# Design review: a helical minibinder for an archaeal Rieske domain

The target is an archaeal Rieske domain-containing protein, from a family known for carrying iron-sulfur clusters. The binder is a 94-residue helical miniprotein.

Target sequence: MAWKKVADKGAVAAGKGKAFKVDGKQIAIFNQDGYHAMDDLCVHQDGSIAPGKLEGDIVECPLHFWHYNIKTGELTDYLKEVKLETYPVEARDDGIYIDI

Starting binder: GNLPIEFVHEAVRVVHARPELSYEDRRAIVVPINEVVFSGDERVARRVGAEMSDRHVDALAEIVEDLERRLDVDRFAEEFRLLRRLIDAKRASR

Folding the sequences together gives this model.
């Protein structure tokens, strides 16, 4: 685990998410009441969640229309006890960092 | 391994391959597929079918026909059975 810079300031617009590749992993970063980071691939392992519609803490996968809580990584529909990994995020003077 | 996840993965590919479907059409078709397939429950299929519009059920029927050409029907018999129940429920309520 280490803090890594994943983006410049402003790379993720308010109310939006964006995907980044960090050490071979695809990570979604959301700018919604602060920054939140989680694994970007939907349970189907083929859909990026980051560009999905975001309402409050809930993002909708744009391919499968499954819903995830961006703070906890929890899948909120269809299957029980499914959770994507989340990562601490820091906004620093020179960019956005995650602990991964 | 998970047959419902594999089925839905292919169904979503078929839905997204149709250029005539808007984002909202795709949502109106894929959400019912998810709900019915992962429930495994014919009562859910009947309720969901009754709630869908005629236009979206007709599109789903075409998608199911396409899936039957792409997938092993015997392997995914339960998933196909559930979607057929959905379609039948809407058409019976017309």
């Amino acid at each position: 685990m280490a803090w890594k810079k994943v983006a410049d300031k402003g790379a993720v617009a308010a109310g939006k998410g964006k995907a980044f590749k960090v050490d071979g992993k695809q990570i979604a970063i959301f700018n919604q009441d602060g920054y939140h980071a989680m694994d970007d691939l939907c349970v189907h392992q083929d859909g990026s969640i980051a560009p999905g519609k975001l309402e409050g803490d809930i993002v909708e996968c744009p391919l499968h229309f499954w819903h995830y809580n961006i703070k906890t990584g929890e899948l909120t529909d269809y299957l029980k006890e499914v959770k994507l990994e989340t990562y601490p995020v820091e906004a620093r003077d020179d960019g956005i960092y995650i602990d991964i | 391994g998970n047959l419902p996840i594999e089925f839905v993965h292919e169904a979503v590919r078929v839905v997204h391959a149709r250029p005539e479907l808007s984002y909202e059409d795709r949502r109106a078709i894929v959400v019912p597929i998810n709900e019915v397939v992962f429930s495994g429950d014919e009562r859910v299929a009947r309720r969901v079918g009754a709630e869908m519009s005629d236009r979206h059920v007709d599109a789903l029927a075409e998608i199911v026909e396409d899936l039957e050409r792409r997938l092993d029907v015997d392997r995914f018999a339960e998933e196909f059975r559930l979607l057929r129940r959905l379609i039948d429920a809407k058409r019976a309520s017309r």

The site comprises the target's strand residues Glu60, Phe65 and Trp66 and loop residues His44, Asp46, Pro62, Leu63, His64, Tyr78 and Leu79. The binder faces it with its first two helices.

All structures, and all verdicts on whether binding rises or falls, are computed rather than measured. Each design adds binder mutations to the current lead, initially the starting binder, and they carry forward only if that design takes the lead.

## Mutations to Asn30, Tyr31 and Asp35

Assuming the binder acquires asparagine in place of Val30, tyrosine in place of Val31 and aspartate in place of Glu35, the complex is predicted to be far less stable. No reliable pose emerges. Both valines, on helix 2, lie against the target's Phe65, while Glu35 only grazes its Tyr78. Polarity and bulk may spoil that hydrophobic fit.

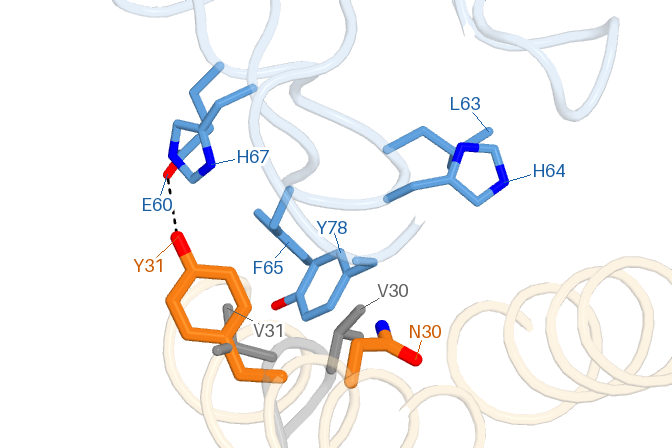
Tyr31 and Asn30 near the target's His64 and Phe65, with old side chains gray, new ones orange and target residues blue. Throughout, dashed lines are the polar contacts of just the one model drawn; some don't hold up in repeat predictions, and the text doesn't count them.

## Mutations to His26 and Tyr27

The design with histidine in place of Arg26 and tyrosine in place of Arg27 is judged far worse in predicted binding, and cannot be placed with confidence. Both helix 2 arginines rest against the target's Phe65, and Arg27 forms a salt bridge with its Glu60. Losing that charge pair is a plausible cause.

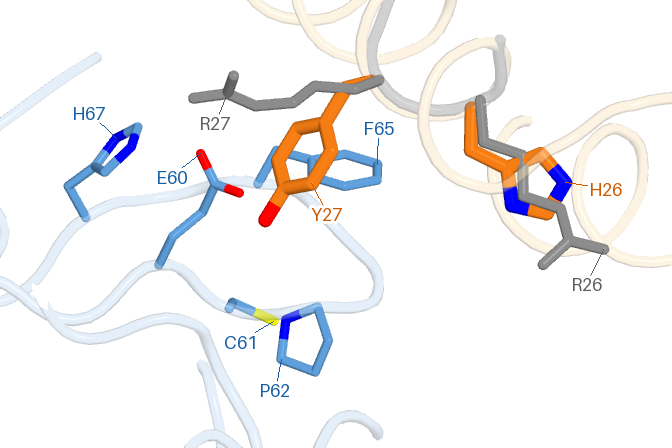
Tyr27 and His26, laid onto the earlier pose, near the target's Glu60 and Phe65.

## Mutations to Ser9, Lys27 and Lys35

If serine goes in place of His9, lysine in place of Arg27 and lysine in place of Glu35, the binder is predicted to bind better. On helix 1, His9 leans on the target's Asp46, whereas Ser9 hydrogen-bonds to it and reaches the target's His44. Lys27 preserves arginine's contacts, and Lys35 still only grazes the target's Tyr78. The new hydrogen bond may help, though the credit cannot be divided. This becomes the current lead.

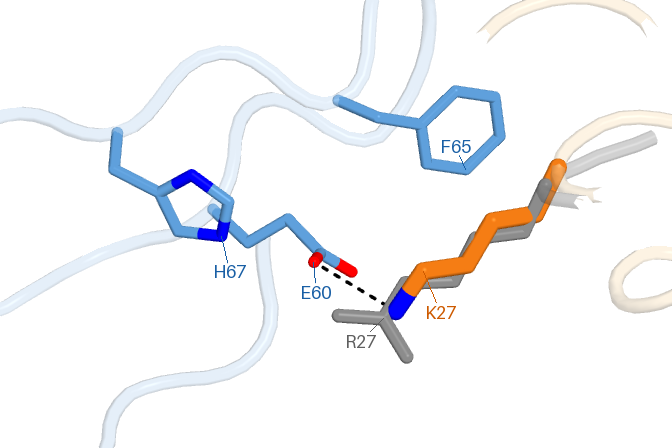
Lysine in place of Arg27, beside the target's Glu60 and Phe65.

## Mutations to Thr5 and Tyr27

With threonine in place of Ile5 and tyrosine in place of Lys27, predicted recognition of the target is far poorer, with no dependable pose. Ile5, on helix 1, offers the target's His44 more hydrophobic surface than threonine can. Tyr27 again removes the charge opposite the target's Glu60, making it the common suspect.

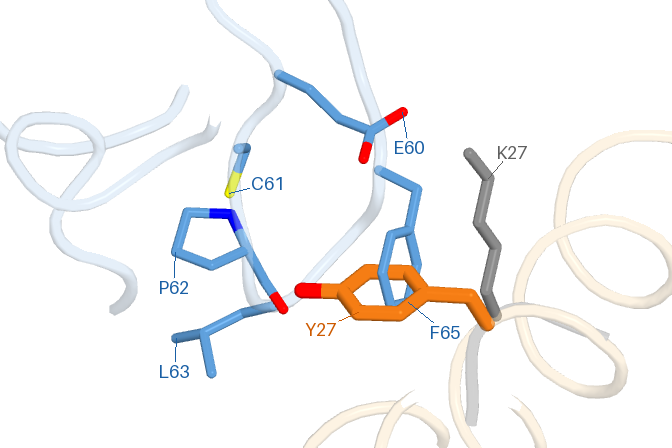
Tyrosine in place of Lys27, laid onto the earlier pose, near the target's Glu60 and Phe65.

## Mutations to Phe5 and Ala31

For the binder carrying phenylalanine in place of Ile5 and alanine in place of Val31, predicted association is disfavored relative to the current lead. Phe5 extends beyond the target's His44 to its Val43, Trp66 and Leu79, but Ala31 gives up the target's Phe65. Uncovering that ring may outweigh the added contact, or phenylalanine may itself fit poorly.

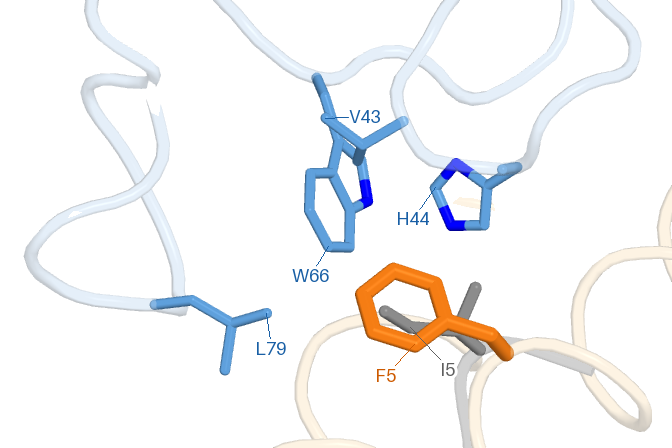
Phenylalanine in place of Ile5, among the target's Val43, His44, Trp66 and Leu79.

## Mutations to Trp23 and Met26

Given tryptophan in place of Tyr23 and methionine in place of Arg26, the complex is expected to be less stable. Tyr23, on helix 2, hydrogen-bonds to the target's Glu60 and touches its Lys53, Pro62 and Phe65. Trp23 keeps only Phe65, which Met26 scarcely reaches. Thinner coverage of that ring may contribute.

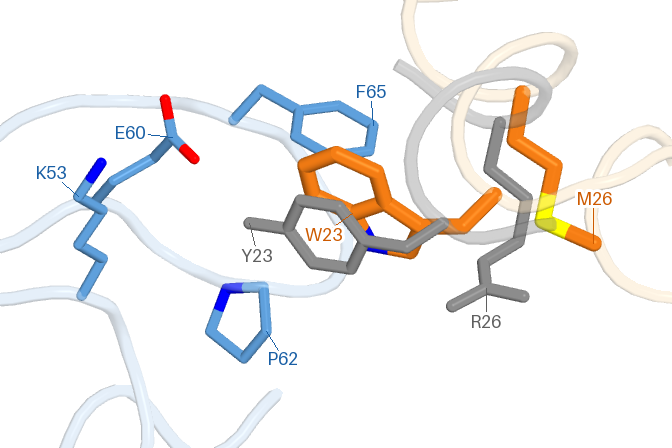
Trp23 and Met26 near the target's Lys53, Glu60, Pro62 and Phe65.

## Mutations to Gln31 and Trp38

The design with glutamine in place of Val31 and tryptophan in place of Phe38 is judged worse in computed binding. Both helix 2 positions keep their target partners: Phe65 for the first, and Trp66, Tyr78 and Leu79 for the second. The contacts do not explain the decline.

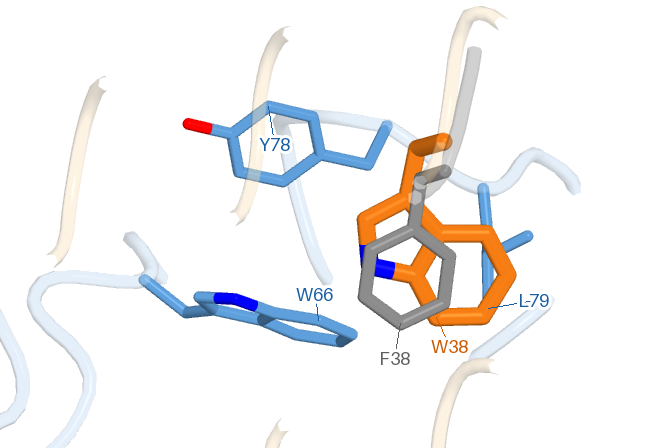
Tryptophan in place of Phe38, against the target's Trp66, Tyr78 and Leu79.

## Mutations to Gly5 and Thr12

If glycine goes in place of Ile5 and threonine in place of Val12, the binder is expected to bind far worse. Gly5 all but leaves the target's His44. Val12, also on helix 1, touches the target's Leu63 and His64, but Thr12 keeps only His64. The binder's Asn34 also loses its hydrogen bond to the His64 backbone. Reduced hydrophobic contact probably loosens the interface.

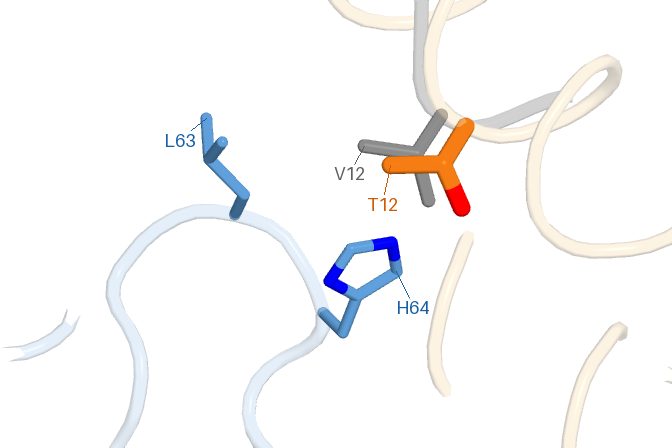
Threonine in place of Val12, beside the target's Leu63 and His64.

## Mutations to His5 and Tyr13

With histidine in place of Ile5 and tyrosine in place of Arg13, modelled recognition is poorer. His5 trades firm contact with the target's His44 for glancing ones with its Val43, His44 and Trp66. Tyr13, on helix 1, loses arginine's light touch on the target's Asp46. Either looser packing or the missing charge could be responsible.

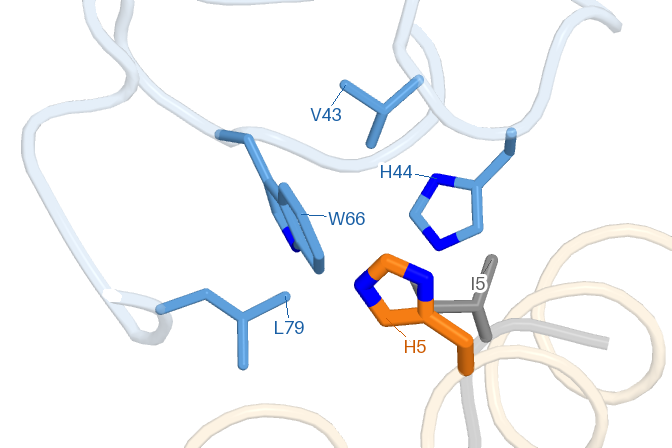
Histidine in place of Ile5, near the target's Val43, His44 and Trp66.

## Mutations to Met27 and Phe30

For the binder carrying methionine in place of Lys27 and phenylalanine in place of Val30, predicted association is strongly disfavored, and no trustworthy pose is found. Methionine cannot form the salt bridge with the target's Glu60, and phenylalanine may be too large for valine's space against the target's His64 and Phe65.

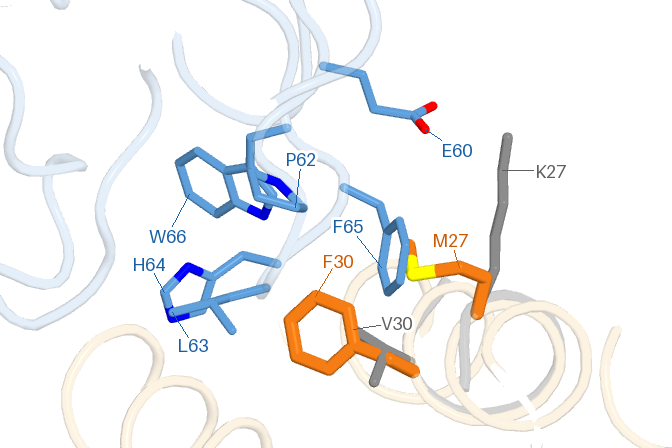
Met27 and Phe30, laid onto the earlier pose, near the target's Glu60, His64 and Phe65.

## Mutations to Ala36 and Leu38

Assuming the binder acquires alanine in place of Val36 and leucine in place of Phe38, the complex is predicted to be more stable. Helix 2 position 36 has no lasting target contact either way. Leu38 keeps the target's Trp66 and Tyr78 but lets go of its Leu79, and the binder's Asn34 stops touching Trp66. The contacts do not account for the gain, though leucine may sit more easily against the two rings. This becomes the current lead.

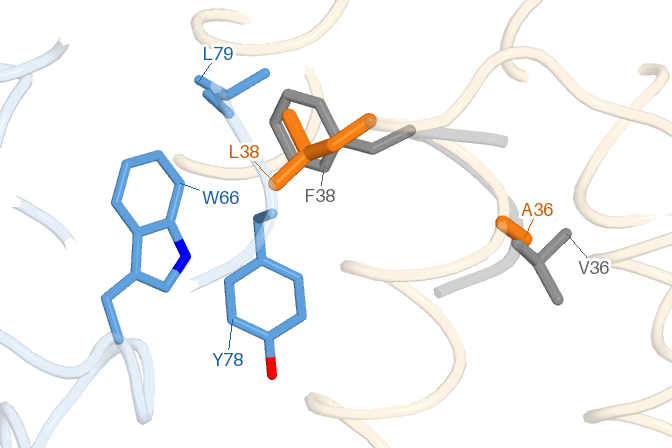
Leu38 and Ala36, with the target's Trp66, Tyr78 and Leu79.

## Mutations to Pro2 and His23

The design with proline in place of Asn2 and histidine in place of Tyr23 is judged better in predicted binding. Position 2 stays off the target, though proline may steady the start of helix 1. Like tryptophan earlier, His23 keeps only the target's Phe65, and the binder's Glu24 loses its salt bridge to the target's Lys53. The lost contacts appear dispensable, but the gain is unexplained. This becomes the current lead.

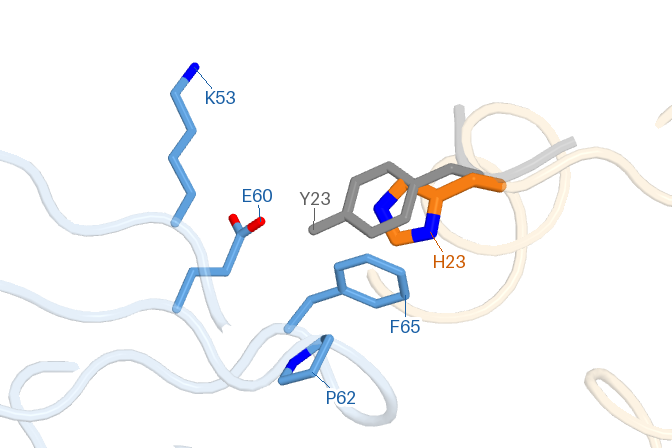
Histidine in place of Tyr23, near the target's Lys53, Glu60, Pro62 and Phe65.

## Mutations to Leu5 and Gln79

If leucine goes in place of Ile5 and glutamine in place of the binder's Glu79, predicted binding is far worse. Leu5 keeps the target's His44 and Leu79, both now touched by isoleucine, and adds its Trp66. Position 79, on helix 5, is off the interface. The binder's Lys35, which in the current lead rests against the target's Tyr78, loses that contact, but this hardly explains so large a drop.

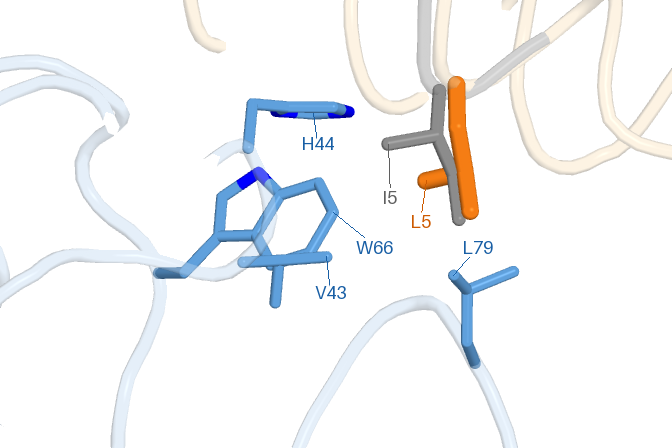
Leucine in place of Ile5, among the target's His44, Trp66 and Leu79.

## Mutations to Phe9, Arg27 and Ala48

With phenylalanine in place of Ser9, arginine in place of Lys27 and alanine in place of Val48, computed recognition is far poorer. Arg27 keeps the salt bridge, and position 48, on helix 3, is off the interface. Phe9 spreads from the target's His44 to its Val43, His64 and Trp66, and the binder's Ser39 reaches the target's Tyr78. Meanwhile the binder's Ile5, Arg13 and Val30 lose, respectively, the target's His44, a salt bridge to Asp46, and His64. The bulky ring may be displacing its neighbors.

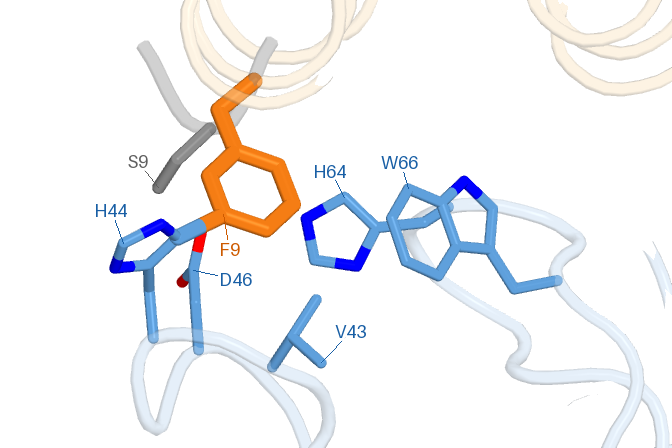
Phenylalanine in place of Ser9, among the target's Val43, His44, His64 and Trp66.

## Mutations to Leu5 and Gly74

For the binder carrying leucine in place of Ile5 and glycine in place of Asp74, modelled association is strongly disfavored. Leu5 keeps the target's His44 but exchanges its Leu79 for Trp66. Position 74 lies in a binder loop off the interface. A second large drop with leucine suggests that isoleucine's branching matters.

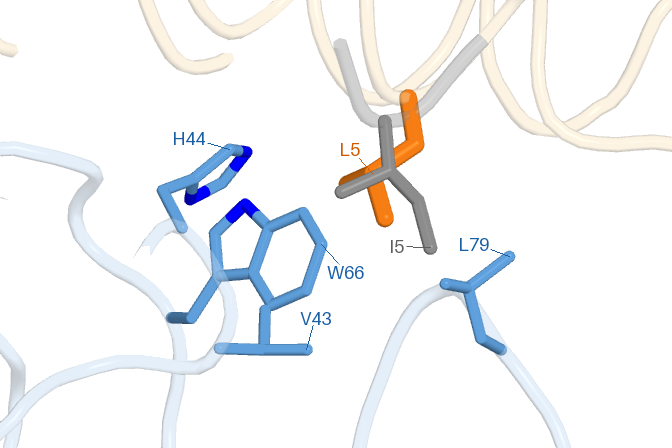
Leucine in place of Ile5, near the target's His44, Trp66 and Leu79.

## Mutations to Gly74 and Ala85

Given glycine in place of Asp74 and alanine in place of Arg85, the complex is expected to be less stable. Neither the loop position nor position 85 on helix 5 has lasting target contact, so any effect is presumably on the binder's fold. Gly74 may therefore share the blame in the preceding design.

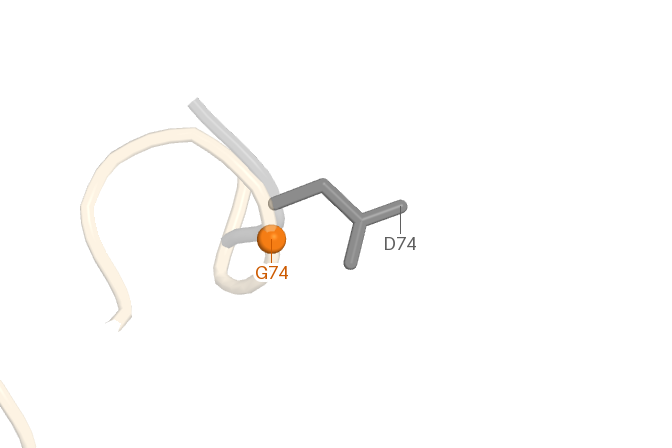
Glycine in place of Asp74, with no target residue close enough to draw.

## Mutations to Val26, Gln27 and Met38

The design with valine in place of Arg26, glutamine in place of Lys27 and methionine in place of Leu38 is judged far worse in predicted binding. Val26 and Gln27 still meet the target's Phe65, but the salt bridge to its Glu60 is gone. Leu38 touches the target's Trp66, Tyr78 and Leu79 in the current lead, whereas Met38 keeps only Trp66. Both losses probably count.

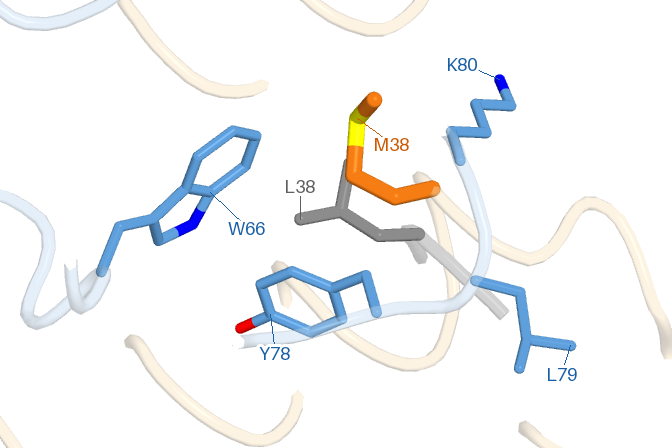
Methionine in place of Leu38, near the target's Trp66, Tyr78 and Leu79.

## Mutations to Met31 and Arg35

If methionine goes in place of Val31 and arginine in place of Lys35, the binder is predicted to bind far worse. Met31 still meets the target's Phe65 and Arg35 its Tyr78, so the contacts leave the drop unexplained. Valine may simply fit position 31 more closely than its replacements do.

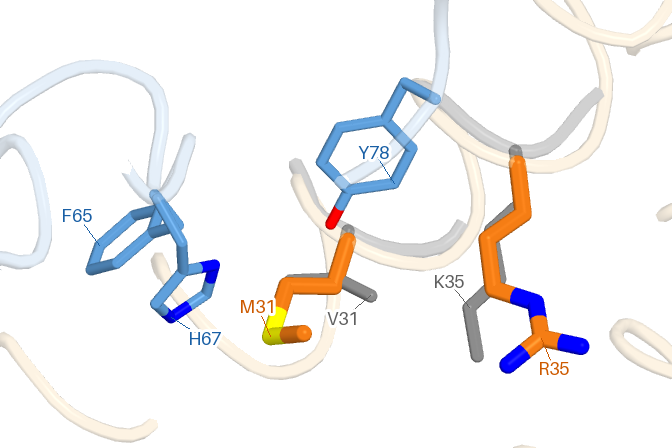
Met31 and Arg35 beside the target's Phe65 and Tyr78.

## What the predictions favor

The best design carries Pro2, Ser9, His23, Lys27, Lys35, Ala36 and Leu38. Its interface is modelled with confidence, and its predicted binding is far better than the starting binder's.

Final binder: GPLPIEFVSEAVRVVHARPELSHEDRKAIVVPINKAVLSGDERVARRVGAEMSDRHVDALAEIVEDLERRLDVDRFAEEFRLLRRLIDAKRASR

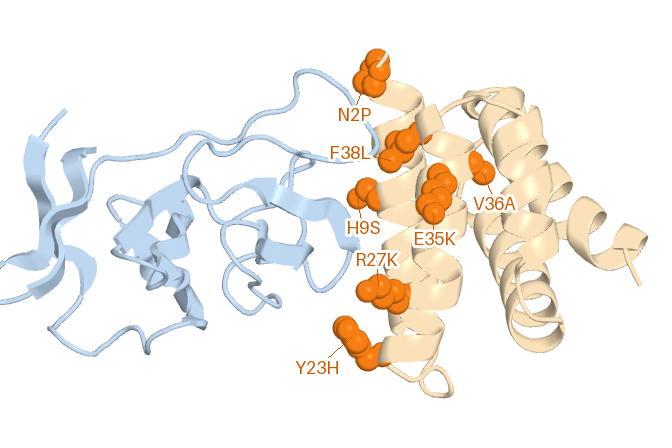
The final complex, with the target pale blue, the binder pale orange and side chains that differ from the start as orange spheres.

Every mutation comes with at least one other, so preferences at single positions are inferences.

On helix 2, the predictions favor surrounding the target's Phe65 with compact valines at 30 and 31, alongside His23, Arg26 and Lys27. Position 27 needs a positive charge for the target's Glu60, as every neutral replacement accompanies a large predicted loss. Asn34 supplies hydrogen bonds to the target's His64 backbone and Tyr78. Lys35 rests against that tyrosine, and a medium-sized leucine at 38 covers the target's Trp66, Tyr78 and Leu79.

On helix 1, they favor isoleucine at 5 and a small serine at 9 against the target's His44. Hydrophobic Val12 meets the target's Leu63 and His64, and positive Arg13 pairs with its Asp46. His16, never varied, hydrogen-bonds to the target's Leu63 backbone.

The predictions argue against neutralizing position 27, replacing Ile5 or the valines at 12, 30 and 31, and putting a bulky ring at 9. Distant mutations are not automatically safe, and extra contacts are no substitute for a close fit.